The target is a PqqD family peptide modification chaperone from an unclassified Sphingomonas, possibly one domain of it: MVLGPDSCISRNGDILHSAIGDETVMMSVAAGEFYDLDPVAGRIWQLLEVPGTVAQLRDRLCAEFEVDPATCEADVLLFLGELQALDLVRVVAS

The starting design is a 66-residue minibinder: SEEEELKEIFMAFLKANGFKHLEKAFEEMMEYRKEAKKSGKPKIVEISDEGKKVTVVFLHAGKNFN

Predicted structure:
Amino acid sequence: MVLGPDSCISRNGDILHSAIGDETVMMSVAAGEFYDLDPVAGRIWQLLEVPGTVAQLRDRLCAEFEVDPATCEADVLLFLGELQALDLVRVVAS
Amino acid sequence: SEEEELKEIFMAFLKANGFKHLEKAFEEMMEYRKEAKKSGKPKIVEISDEGKKVTVVFLHAGKNFN
């Protein structure tokens, strides 16, 4: 599924997660998989505690990190596409 | 420590829900992630446990962020 700036994203609620330092470890027992998120990936995961659009995530990340908005949006789209393919997030009605 | 607290949380969850096949894999993953951070290991690693395979995926989003 193709994501865009207005896509609203929510976590899969069945994923166990916990922070360790500035990184995040996650587990899907359904898939039998473990995930290790770098600091920016973990921050995106934290921000998705409440469902939000790609554009909202971009704006929050640009306020917190030194990154230009176009690069941030492109990177967020690629990353969320990876999470969607792993069933870690889902697109929901906004 | 954060690592010990995380291990306790994940192991308690696995034990309480009967996921014994994931307990060993979780311990191996926690050790492997330490080595992967040092050596730049690949994005996806398969950990085998007696004919069951468990995948560890390293997810990076911060390549262009400062």

The site centres on the target's strand from Gly32 to Leu37, which pairs with the binder's second strand. On one side, the binder's helices cover the target's Ile20, Val25, Met27 and Phe34. On the other, its C-terminal loop runs past the target's Asp38 toward a helical surface that includes Val40, Asp75 and Phe79.

All structures and binding changes here are computed by a model, not measured. Each variant is built on and compared with the template, the best design so far.

## Variant 1: second strand

With serine in place of Val54 and aspartate in place of Leu59, predicted binding is much weaker. Val54 loses its packing on the target's Phe34. Leu59 lies against the target's Tyr35, Leu37 and Leu86, a largely nonpolar surface that probably suits a charge poorly. Aspartate gives up those contacts and two backbone hydrogen bonds.

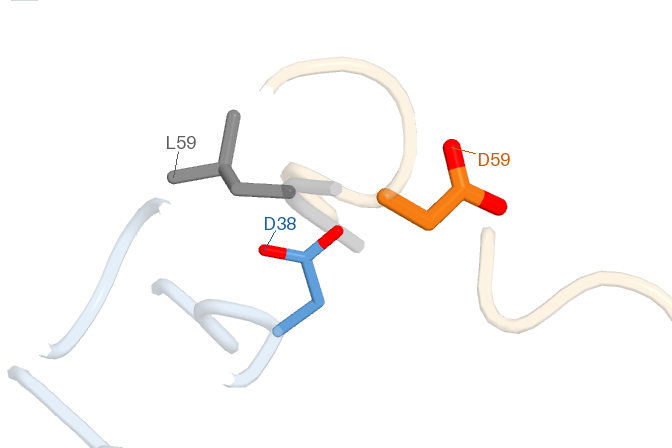
Aspartate in place of Leu59 (orange) near the target's Asp38 (blue), with the old side chain (gray) overlaid on the new pose. Dashes in these pictures mark polar contacts in a single prediction; a bond that most other predictions lack is treated as absent in the text.

## Variant 2: first helix

Glutamate in place of Leu6 makes predicted binding stronger. Leucine touches the target's Ser18, Ile20 and Val25; glutamate keeps Ile20 and hydrogen-bonds to the backbone of the target's Gly21. The binder's Phe10 also reaches the target's Ile20 and Phe34, so helix repacking may contribute. This becomes the template.

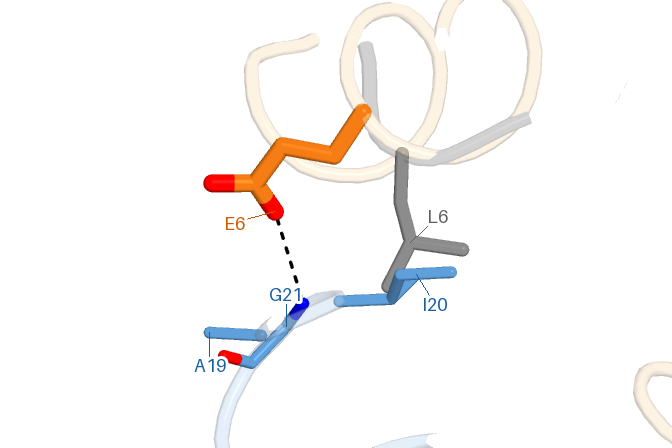
Glutamate in place of Leu6 by the target's Ala19, Ile20 and Gly21, with the old binder overlaid.

## Variant 3: C-terminal loop

Phenylalanine in place of His60 and lysine in place of Gly62 give stronger predicted binding. The new ring rests on the target's Asp38, which histidine only grazes. Lysine keeps the backbone hydrogen bond to Asp38 and adds contact with the target's Val40. Either could help, and both enter the template.

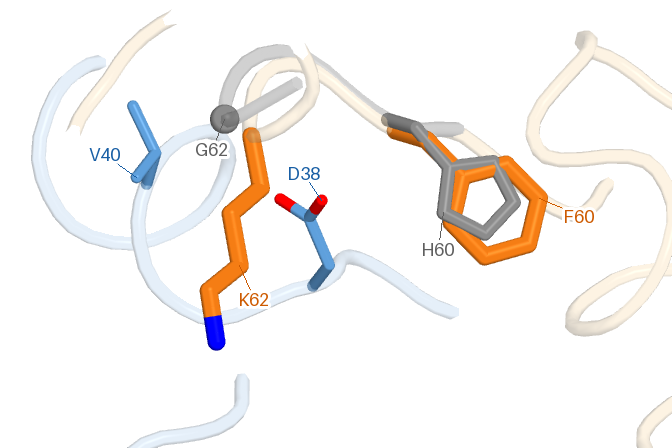
Phenylalanine in place of His60 and lysine in place of Gly62, with the target's Asp38 and Val40.

## Variant 4: C-terminus

Glutamine in place of Asn66 leaves predicted binding much weaker. The backbone hydrogen bond to the target's Glu66 disappears, perhaps loosening the tail, though that scarcely explains so large a drop.

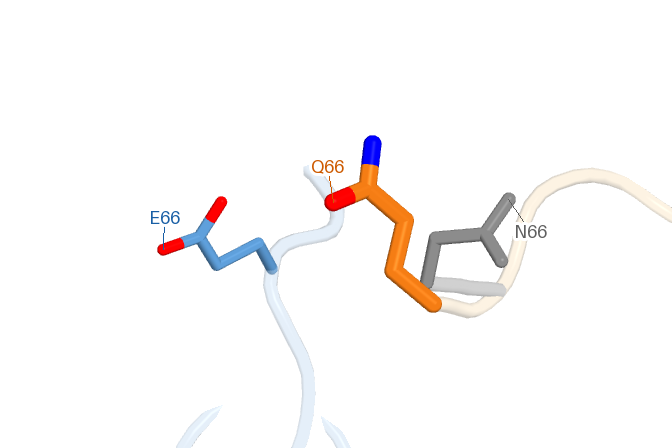
Glutamine in place of Asn66 near the target's Glu66.

## Variant 5: C-terminal loop

For isoleucine in place of Ala61 and alanine in place of Asn66, predicted binding is far weaker. Ala61 nestles against the target's Val40, Ala41 and Phe79. Isoleucine also reaches the target's Ile44, but the backbone hydrogen bond to Asp38 goes and the pose shifts, suggesting crowding. Position 66 keeps its backbone bond.

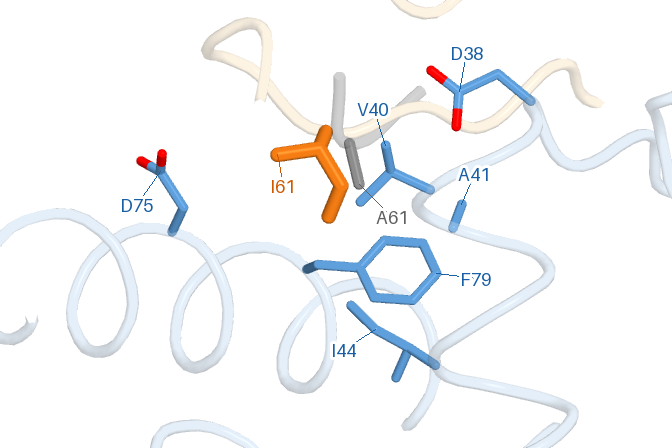
Isoleucine in place of Ala61 among the target's Asp38, Val40, Ala41, Ile44 and Phe79.

## Variant 6: first helix and loop

Lysine in place of Glu2 and serine in place of Ala61 make predicted binding much weaker. The binder shifts, and neither position keeps a steady contact. Glu2's hold on the target's Ile20 and Gly21 is gone, and a hydroxyl may be unwelcome in Ala61's nonpolar niche.

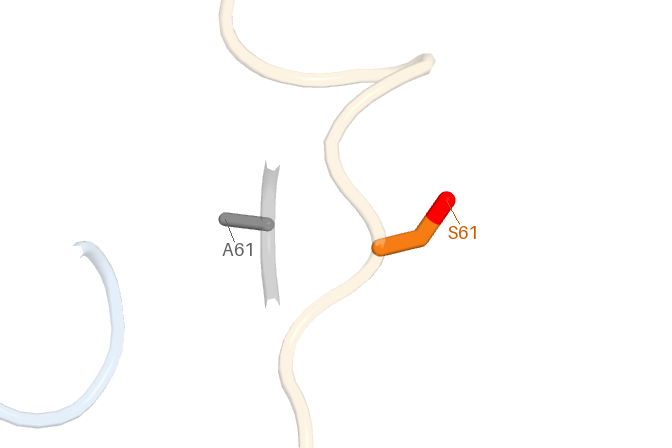
Serine in place of Ala61, with the old binder overlaid and no target residue close enough to draw.

## Variant 7: first helix and loop

With phenylalanine in place of Asn17 and glutamate in place of Phe60, predicted binding is far weaker. Phe17 builds on asparagine's faint contact with the target's Val29 and Gly32. Glu60, however, sets a negative charge beside the target's Asp38, and repulsion may outweigh that gain.

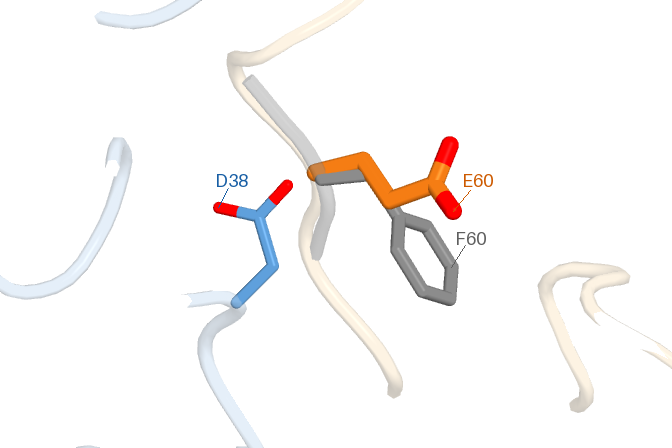
Glutamate in place of Phe60 beside the target's Asp38.

## Variant 8: second strand

Asparagine in place of Val54 yields much weaker predicted binding. The contact moves from the target's Gly32 to its Phe34, and the pose shifts. Valine favors strand geometry more than asparagine does, which may matter at this end of the pairing.

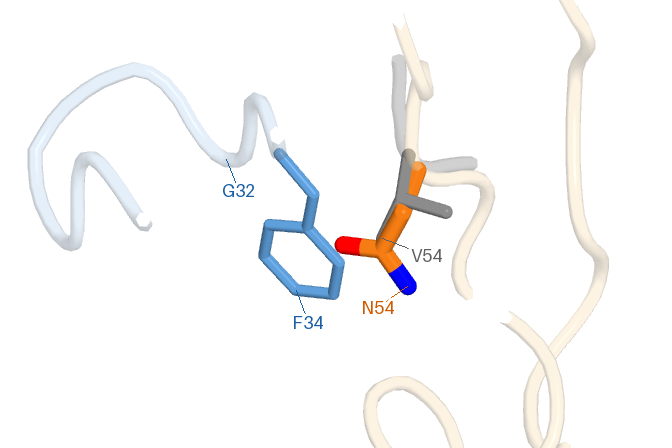
Asparagine in place of Val54, with the target's Gly32 and Phe34.

## Variant 9: first helix and second strand

Given arginine in place of Phe13 and isoleucine in place of Leu59, predicted binding is much weaker. Phe13 covers the target's Met27, Val29 and Gly32 through Phe34; in the shifted pose, arginine only hydrogen-bonds to the backbone of the target's His17. Ile59 keeps its backbone bonds and trades the target's Leu86 for Phe79, so losing the ring seems the likelier cause.

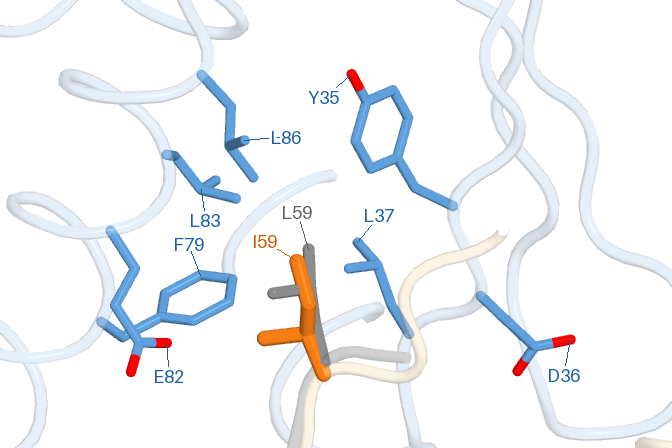
Isoleucine in place of Leu59 near the target's Leu37, Phe79 and Leu86.

## Variant 10: first helix and second strand

Tyrosine in place of Phe13 and alanine in place of Val57 leave predicted binding far weaker. Ala57 retains its backbone bonds and its contact with the target's Tyr35. Tyr13 touches only the target's Leu16 as the binder shifts, so the patch under Phe13 may not accommodate a hydroxyl.

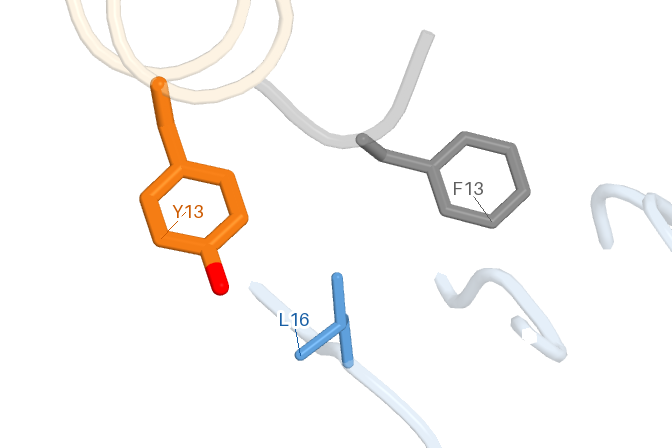
Tyrosine in place of Phe13 by the target's Leu16, with the old binder overlaid.

## Variant 11: second strand

With isoleucine in place of both Thr55 and Val57, predicted binding is much weaker. Ile55 gains contact with the target's Glu33 and Ile57 with its Leu86, but position 55 loses a backbone hydrogen bond to the target's Gly32 and the pose moves. The extra bulk may disturb the pairing.

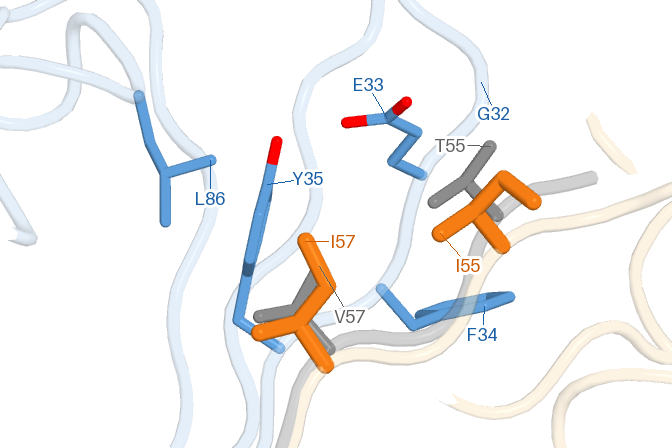
Isoleucine in place of Thr55 and Val57 along the target's Gly32 to Tyr35 and Leu86.

## Variant 12: second strand

Isoleucine in place of Val54 and histidine in place of Leu59 give far weaker predicted binding. Position 54 comes away from the target's Gly32. His59 bonds through its backbone to the target's Phe34 and Asp36 instead of Asp36 and Asp38, suggesting a two-residue slip that abandons leucine's nonpolar contacts.

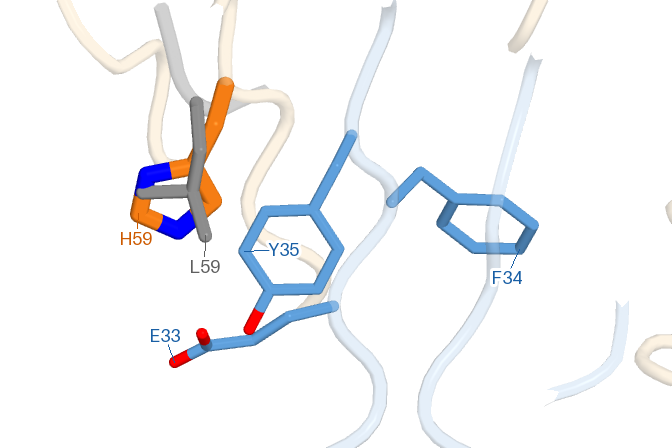
Histidine in place of Leu59 by the target's Glu33, Phe34 and Tyr35, with the old binder overlaid.

## Variant 13: second strand

For serine in place of Val56 and threonine in place of Val57, predicted binding is much weaker. The valines lie on the target's Phe34 and Tyr35, whereas their polar replacements just brush its Asp75 in a different pose. The pairing probably needs nonpolar support here.

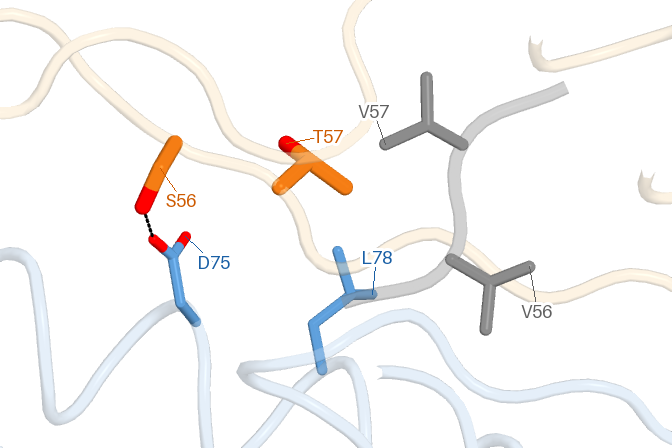
Serine in place of Val56 and threonine in place of Val57 near the target's Asp75 and Leu78, with the old binder overlaid.

## Variant 14: C-terminal loop

Aspartate in place of Asn64 and leucine in place of Phe65 leave predicted binding about the same. Asp64 exchanges a hydrogen bond to the target's Asp75 for a like-charge approach. Leu65 keeps the target's Val40, Cys72 and Asp75 but loses its Leu61, Phe65 and Val67. The contacts do not explain this tolerance, and the template stays.

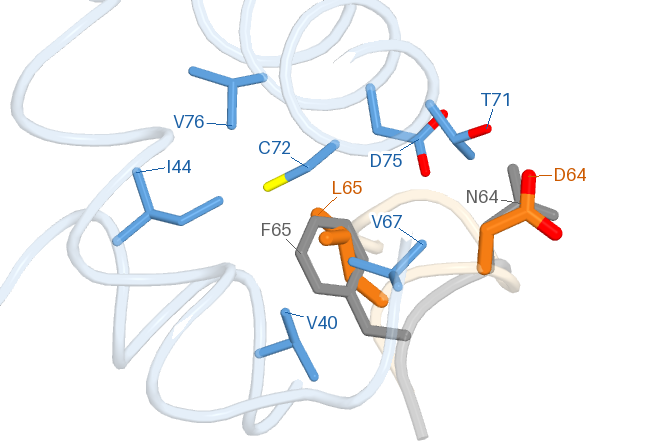
Aspartate in place of Asn64 and leucine in place of Phe65 near the target's Val40, Thr71, Cys72 and Asp75.

## Variant 15: two loops

With leucine in place of Pro42 and glycine in place of Lys62, predicted binding is stronger. Leu42 settles against the target's Glu82, which proline hardly reaches. The restored glycine loses the target's Val40 but still bonds to Asp38, while the binder's Leu59 gains the target's Phe79 and Leu83. Closer seating of the strand may explain the gain. Both replacements join the template.

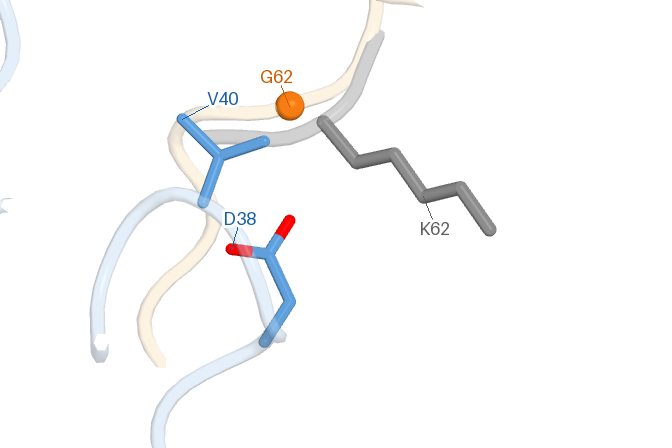
Glycine in place of Lys62, with the target's Asp38 and Val40.

## Variant 16: both helices

Lysine in place of Glu2 and asparagine in place of Arg33 make predicted binding far weaker. Both positions lose contact as the pose shifts. Arg33 forms salt bridges with the target's Glu23 and Asp36, which short, neutral asparagine cannot supply, though Lys2 may share the cost.

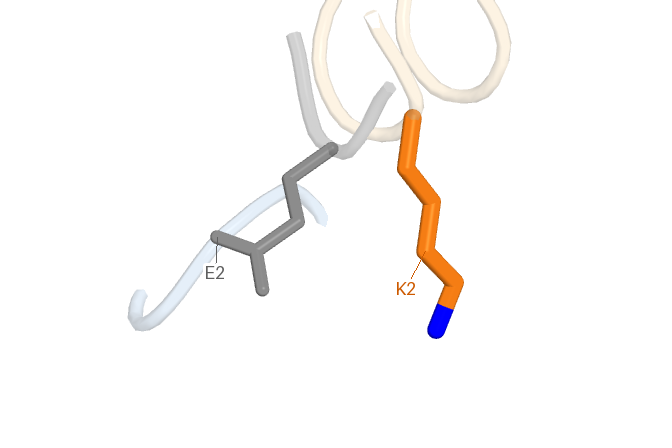
Lysine in place of Glu2, with the old binder overlaid and no target residue within drawing range.

## Variant 17: second strand

Leucine in place of Val56 results in much weaker predicted binding. Both touch the target's Phe34, so the contacts offer little explanation. Valine's compact, strand-favoring shape may simply fit better.

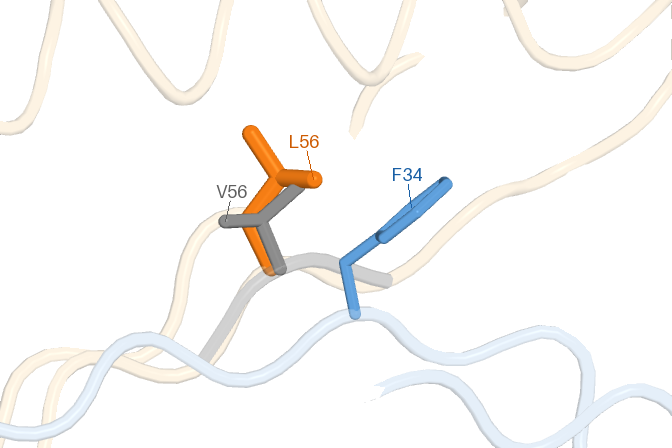
Leucine in place of Val56 against the target's Phe34.

## Variant 18: first helix and second strand

With alanine in place of Glu2 and glycine in place of Leu59, predicted binding is far weaker. The binder shifts and position 2 loses contact. Gly59 keeps both backbone bonds but has no side chain to cover the target's Tyr35, Leu37, Phe79 and Leu83, suggesting that pairing alone is not enough.

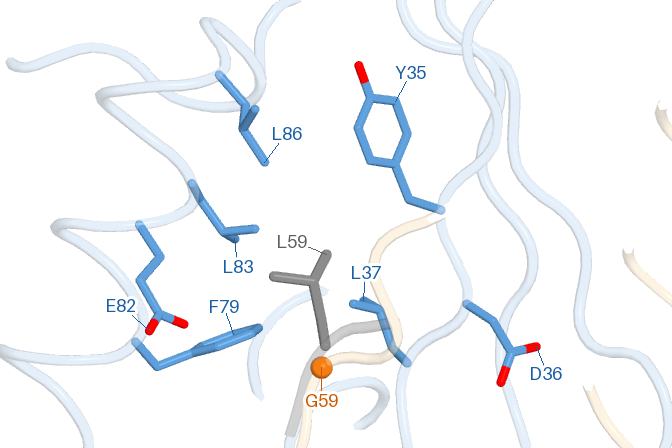
Glycine in place of Leu59 near the target's Tyr35, Leu37, Phe79 and Leu83.

## Variant 19: second helix

Asparagine in place of Lys37 makes predicted binding much weaker. A salt bridge to the target's Glu23 becomes a neutral hydrogen bond. Positive charge may be especially useful here because the binder's Glu6 also lies near Glu23.

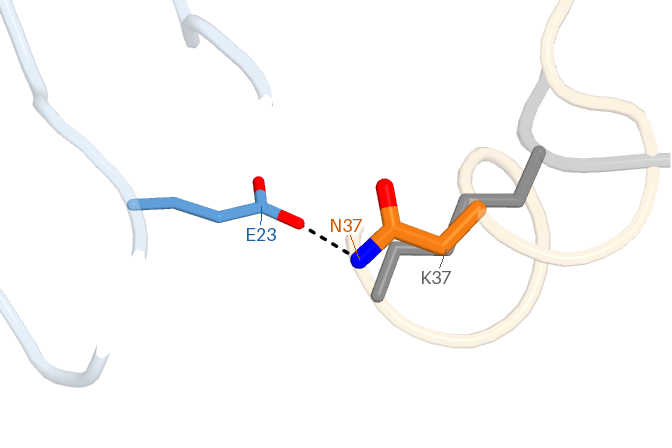
Asparagine in place of Lys37 beside the target's Glu23.

## What the target favors

The best design is variant 15, with Glu6, Leu42 and Phe60 as its only differences from the start: SEEEEEKEIFMAFLKANGFKHLEKAFEEMMEYRKEAKKSGKLKIVEISDEGKKVTVVFLFAGKNFN

Its modelled interface is confident, and its predicted binding is much stronger than the starting design's.

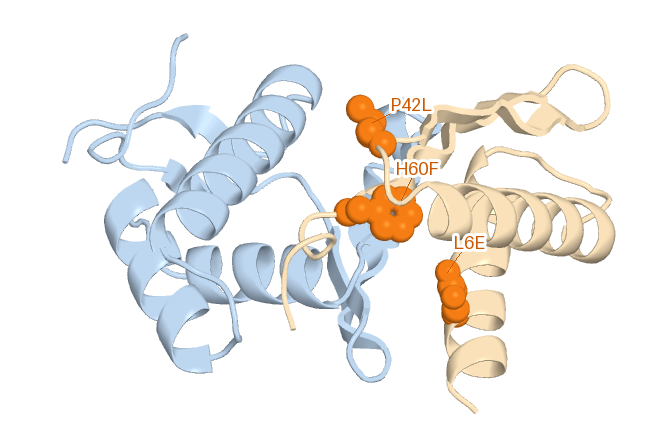
The final complex, with the target pale blue, the binder pale orange and the changed side chains as orange spheres.

The predictions favor an undisturbed pairing of the binder's Thr55, Val57 and Leu59 with the target's Gly32 to Asp38. They prefer valine at binder positions 54 and 56, leucine at 59 against the target's Leu37 and Phe79, and a small nonpolar residue at 61. The binder's helices do best with phenylalanine at 13, glutamate at 6, and Arg33 and Lys37 facing the target's acidic Glu23 and Asp36. Leu42 and Phe60 add packing, though neither is tested alone.

The predictions argue against polar or bulkier replacements along the strand, negative charge at binder position 60, and glutamine at 66, while positions 62, 64 and 65 appear more forgiving. Many of these preferences rest on paired replacements, so the evidence against individual changes is clearest at binder positions 37, 54, 56 and 66.